A phenylalanine on a loop marks this binding site on the target, a cupin from Micrococcales. Around it lie valines, a tryptophan and several charged residues, faced by an 85-residue minibinder. All structures and binding effects here are a prediction model's plausible guesses, not measurements.

Target sequence: MITVTTREDTLLDGSATARFIGDDHGADVSFFWVDAAPGKGPGFHWHPYTETWVVLEGSALLEADGESVDARPGDIVTVGAETVHRFRVTGEGNLRMLCIHASPTMIQTFVDQA

Starting binder sequence: NQFAGLNKKEKREAMKRLERKIDYYAEAAKEIGVDTEAFKKHYAKADAYYNELKGAGSGNVSAEELERLDSIIKGMKMEVMKAGQ

Predicted starting complex, target first:
Amino acid sequence: MITVTTREDTLLDGSATARFIGDDHGADVSFFWVDAAPGKGPGFHWHPYTETWVVLEGSALLEADGESVDARPGDIVTVGAETVHRFRVTGEGNLRMLCIHASPTMIQTFVDQA
Amino acid sequence: NQFAGLNKKEKREAMKRLERKIDYYAEAAKEIGVDTEAFKKHYAKADAYYNELKGAGSGNVSAEELERLDSIIKGMKMEVMKAGQ
């Protein structure tokens, strides 16, 4: 069985970022397909599973457990389970990045900024 | 012990990494509004112990001392993670 969906059918409301939940599509992984403007990005959060970031275009400052990476196209960054992390889009262009969650469901704890 | 066998230069680098972790979890706590007594105790303890070790010379710390500091910092991490649930 082959199932097909599109990025556009998975877009978050009011956003250029898509969210793919594996359980909705018979897949064992989930991901955000990020398309975000400079300065955007989630605050500190964590997951009970690993997350892998694949940078396709643009750049970001990725932070996890007191370490940071200036991520560029072609970089692949893995964040371990139960690791507090965040990112921010850097530079002058949009970031295009896959945030791959090693789970068919997404468990995301976002912390509101003060 | 993850710090076993480090030479003086590597011990200084480990101390800098642990300082960055303290600052990181302090910033994370500030962003999310964590101000519990437990968090404050871990933070004060980590800061005090870090400064004690630094004052004795960062290249002179033992693996056991580095592990103890890291364990205190993990207390800060756990308080941040609890708030994010």

## Step 1: K21Y + E31H

On binder helix 1, K21 forms a salt bridge with target D65, while E31 pairs with R86 and rests against G43 and F44. What does K21Y + E31H do?

Result: The modelled interface deteriorates, and the starting design stays. The binder cannot be placed reliably, so the loss of charge pairing is only a possible cause.

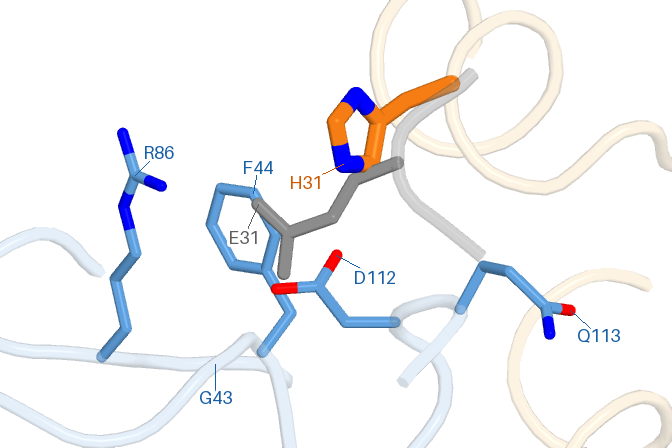
E31H, with the old side chain gray, the new one orange, and target residues including F44 and R86 blue. Throughout, dashed lines are the polar contacts of just the one model drawn; only those that persist from model to model count as bonds in the text.

## Step 2: Y25F + A28S

Binder Y25 hydrogen-bonds to target D65 and touches V84, and binder A28 lies against F44. How does Y25F + A28S fare?

Result: The calculation strongly disfavors it and gives no dependable structure. Removing the tyrosine hydroxyl or putting a polar group against F44 could each be responsible.

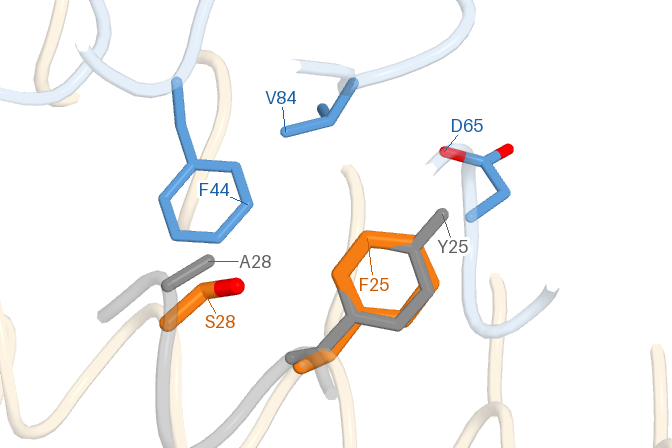
Y25F + A28S beside target F44, D65 and V84.

## Step 3: D35N

D35 sits in a binder loop without lasting target contact. Does removing its charge through D35N matter?

Result: The predicted effect is neutral, and D35 stays. Asparagine does not engage the target either, which probably explains the indifference.

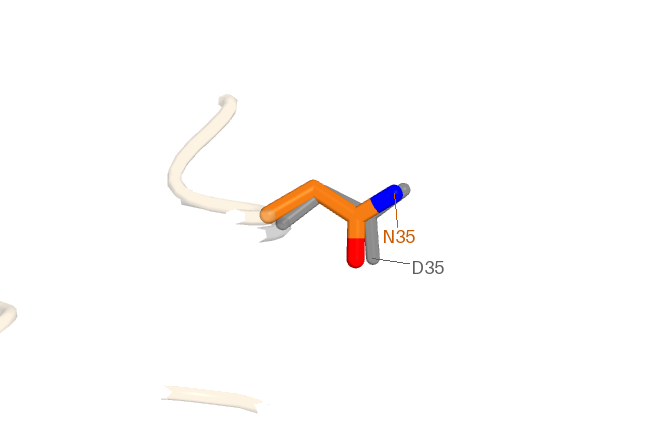
D35N, with no target residue near enough to show.

## Step 4: Y24L + A28W

Binder Y24 nestles among target F44, V84 and the stretch from E63 to G66, hydrogen-bonding to the backbone. Binder A28 also meets F44. What follows from Y24L + A28W?

Result: The predicted effect is strongly negative, and the binder's position becomes uncertain. Leucine may fill the ring's space poorly, or tryptophan may crowd F44.

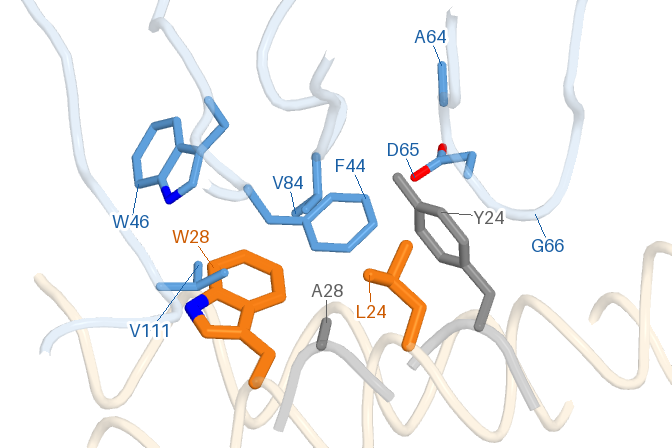
Y24L + A28W among target F44, D65, V84 and V111.

## Step 5: I32S

I32, at the end of binder helix 1, has no consistent partner on the target. What happens with I32S?

Result: The modelled interface improves greatly, making this the best design so far. S32 touches target V111 and hydrogen-bonds to its backbone, while its own backbone bonds to that of Q113. Binder V80 also reaches V111. A polar residue seems to suit this target loop, even though binder Y24 and E31 give up bonds to the backbone of D65 and F44, respectively.

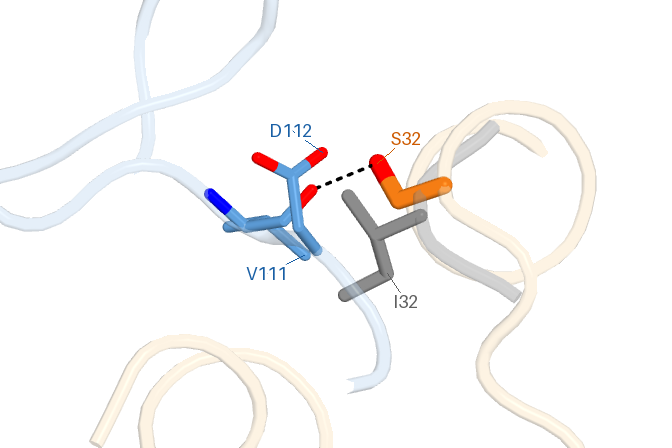
I32S beside target V111 and D112.

## Step 6: Y24F + M81R

Binder Y24 now hydrogen-bonds to the backbone of target E63 and V84. On helix 3, M81 lies against target W46 and E82. What is the effect of Y24F + M81R?

Result: The pair is disfavored by the calculation and dropped. F24 keeps the ring's packing without the hydrogen bonds. R81 gains a salt bridge to E82, but binder K77 loses its bond to that residue's backbone. Either substitution could carry the cost.

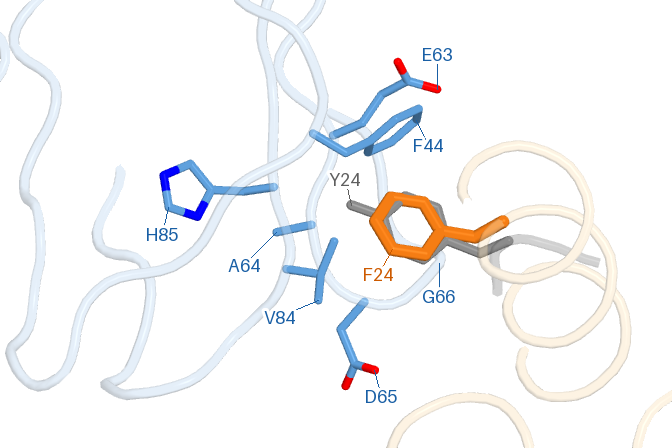
Y24F among target F44, E63, D65 and V84.

## Step 7: Y24F + E27K

Binder E27, a helical turn beyond the closely packed Y24, only grazes target F44. How does Y24F + E27K compare with the best design so far?

Result: The predicted effect is positive, and both substitutions are carried forward. F24 preserves the packing, while K27 leans on F44 and forms a salt bridge with target E63. That pairing may outweigh repulsion from nearby target R86, although neither substitution is tested alone.

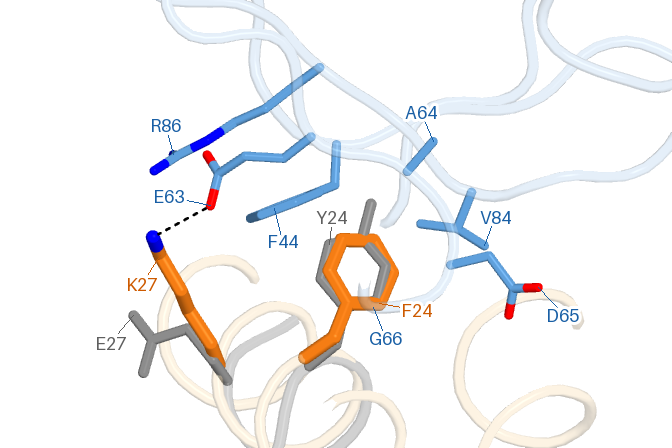
Y24F + E27K with target F44, E63, V84 and R86.

## Step 8: F24Y + S32I

Binder F24 sits against target F44 and V84, and S32 bonds to the backbone of target V111 and Q113. What if F24Y + S32I restores the starting residues?

Result: The modelled interface deteriorates sharply. Y24 regains a bond to the V84 backbone. I32 touches V111 and D112 without hydrogen bonding, and binder V80 leaves V111. Given step 5, isoleucine is the likelier cause.

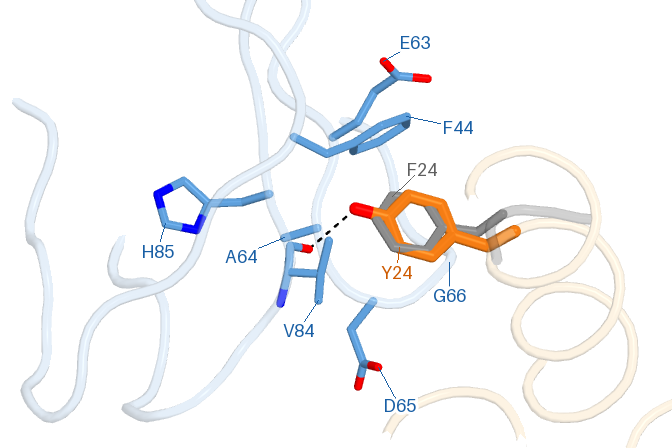
F24Y among target F44, E63, D65 and V84.

## Step 9: E31D

Binder E31 pairs with target R86. What comes of shortening the acid through E31D?

Result: The calculation has no clear preference, so E31 remains. D31 keeps the salt bridge and touches F44, while binder S32 loses its bond to V111. Either acid appears able to reach the arginine.

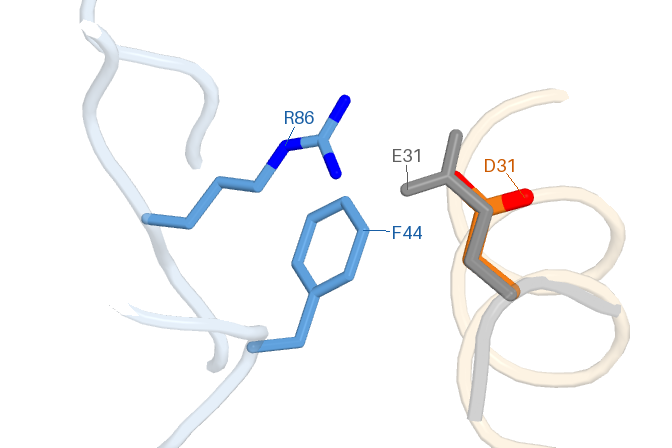
E31D beside target F44 and R86.

## Step 10: R20I + S32N

On helix 1, R20 touches target G66 and forms a salt bridge with E67, while S32 holds the target's V111 loop. How does R20I + S32N fare?

Result: The predicted effect is negative. I20 still touches G66 but cannot pair with E67. N32 keeps the backbone link to Q113 but loses the hydrogen bond to V111. Either missing polar contact might account for the decline.

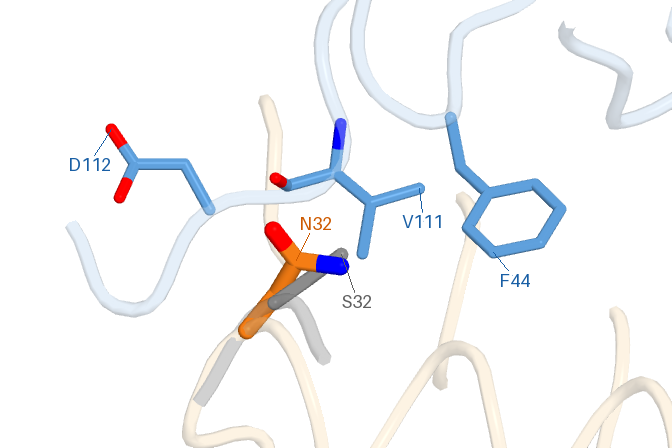
S32N near target F44, V111 and D112.

## Step 11: F24L + Y25F

Binder F24 spans target F44, V84 and E63 to G66, and its neighbor Y25 hydrogen-bonds to D65. What does F24L + Y25F do?

Result: It is heavily disfavored by the calculation. L24 falls short of E63 and V84, and F25 cannot bond to D65. Binder S32 and M81 also lose hydrogen bonds, suggesting that these central side chains help seat the whole binder. Their separate shares are unknown.

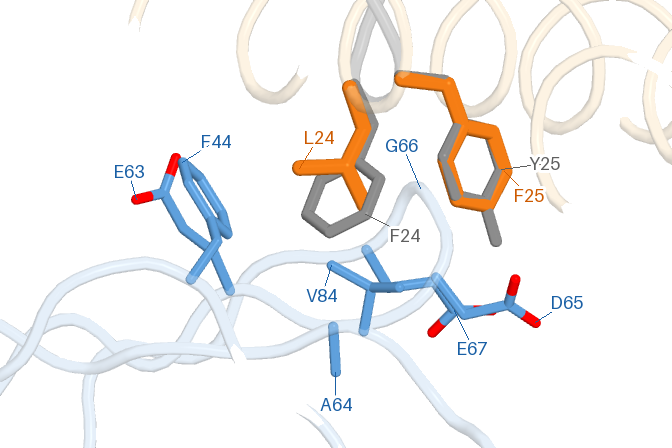
F24L + Y25F with target F44, E63, D65 and V84.

## Step 12: K21H + V34S

Binder K21 pairs with target D65, and V34, in the loop after helix 1, rests on target Q113. What happens with K21H + V34S?

Result: The modelled interface deteriorates markedly. Histidine, usually uncharged, replaces the salt bridge with a bond to the D65 backbone, and S34 only brushes V111 and Q113. Lost charge pairing and looser packing may both contribute.

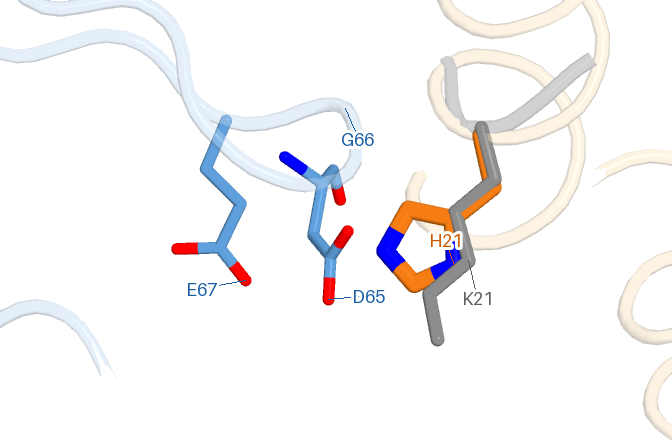
K21H beside target D65, G66 and E67.

## Step 13: S32E + G33E

Binder S32 bonds to target V111 and Q113, while the adjacent G33 hardly reaches Q113. How does the site respond to S32E + G33E?

Result: The predicted effect is about nil, and neither is kept. E32 lies against F44, V111 and D112 and bonds to the F44 backbone, while E33 finds no regular partner. The new contacts may offset the lost bonds and the like charge of D112, so position 32 apparently need not be small.

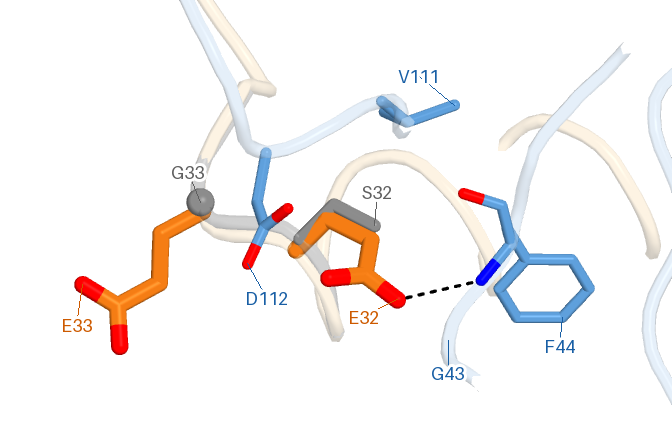
S32E + G33E near target F44, V111 and D112.

## Step 14: K21H

Binder K21 both lies against target D65 and balances its charge. What does K21H do alone?

Result: The calculation disfavors it. H21 shifts to target G66 and E67, and binder K77 pairs with D65 instead, apparently without making up the loss. The decline is milder than in step 12, implying that V34S adds a cost there.

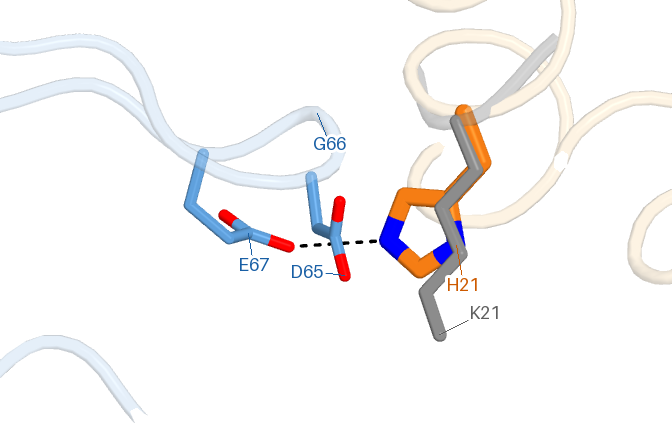
K21H with target D65, G66 and E67.

## Step 15: A28V

On helix 1, A28 touches only target F44. What is the effect of enlarging it through A28V?

Result: The modelled interface improves, and V28 joins the best design so far. Its branched side chain reaches target F44, V84 and V111 together. Filling this hydrophobic gap probably outweighs the loss of binder S32's bond to V111 and of binder V80's packing against V84 and V111.

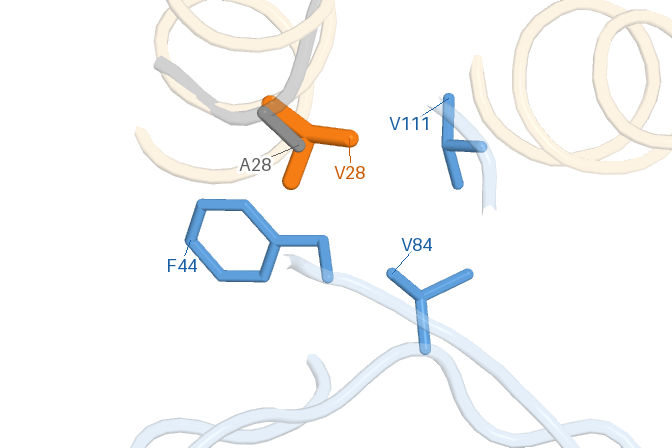
A28V among target F44, V84 and V111.

## Step 16: V28L

Binder V28 now bridges target F44, V84 and V111. What does an extra carbon, through V28L, bring?

Result: The predicted effect is large and negative, so valine stays. L28 misses V84, binder F24 parts from E63 and A64, and binder K27 loses its salt bridge. The longer side chain likely pushes helix 1 out of position.

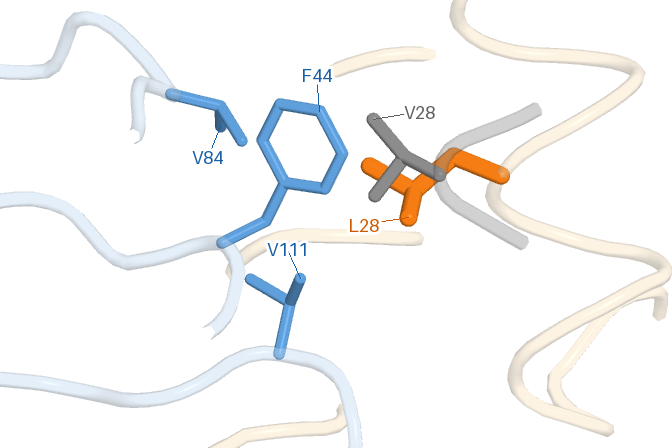
V28L among target F44, V84 and V111.

## Step 17: F24R

Binder F24 contacts the target's acidic E63 and D65 as well as its hydrophobic F44 and V84. How does F24R fare?

Result: Arginine is strongly disfavored by the calculation, and no trustworthy arrangement emerges. Presumably this spot needs a flat, largely nonpolar ring despite the acids around it.

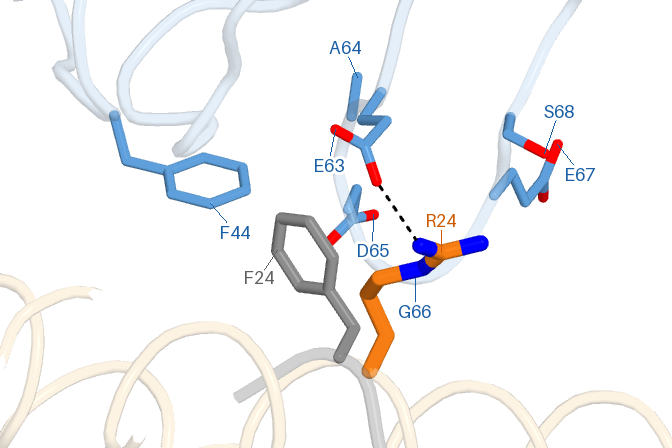
F24R near target F44, E63, D65 and E67.

## Step 18: A83H

Late in binder helix 3, A83 makes only glancing contact with target V111 and Q113. What changes with A83H?

Result: The modelled interface is about as good as before, and A83 stays. H83 and binder Q85 make backbone bonds to target D112 and F110, respectively, but Q85 leaves W46. These gains and losses may cancel.

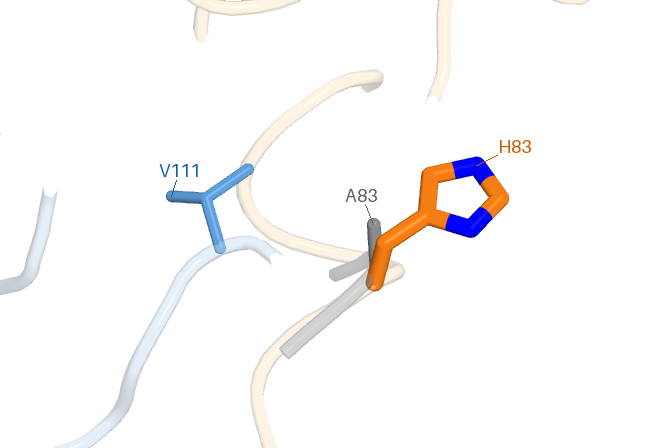
A83H beside target V111.

## What this target wants

The best design overall comes from step 15. It carries Y24F + E27K + A28V + I32S, and its predicted interface is confident and far better than the starting one.

Final binder sequence: NQFAGLNKKEKREAMKRLERKIDFYAKVAKESGVDTEAFKKHYAKADAYYNELKGAGSGNVSAEELERLDSIIKGMKMEVMKAGQ

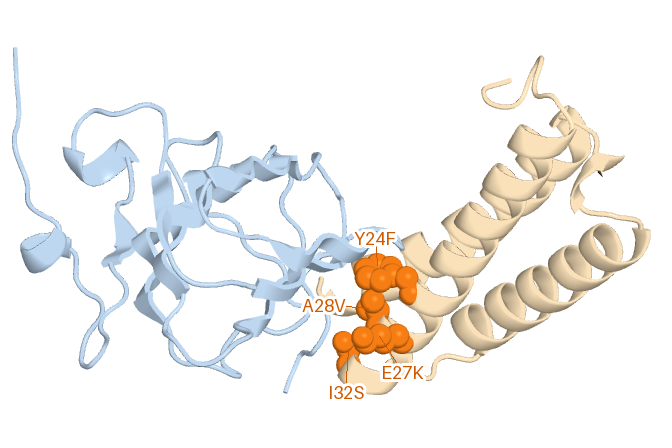
The final complex, with the target pale blue, the binder pale orange and side chains that differ from the start as orange spheres.

The predictions favor a hydrophobic center on binder helix 1. An aromatic ring at position 24 lies against target F44, V84 and E63 to G66, with no hydroxyl required, and a valine at 28 fits between F44, V84 and V111. At the helix end, they favor a polar residue at 32 beside the target's V111 loop, with serine far ahead of isoleucine.

Around that center, the favored design matches the target's charges: binder R20 meets E67, K21 and the Y25 hydroxyl meet D65, K27 meets E63, and either acid at 31 meets R86. Support for R20, Y25 and K27 comes only from paired substitutions. On helix 3, M81 covers target W46 and E82, and K77 bonds to the E82 backbone.

The calculations advise against arginine at 24, leucine at 28, isoleucine at 32 and histidine at 21, and probably against leucine at 24 and serine at 34.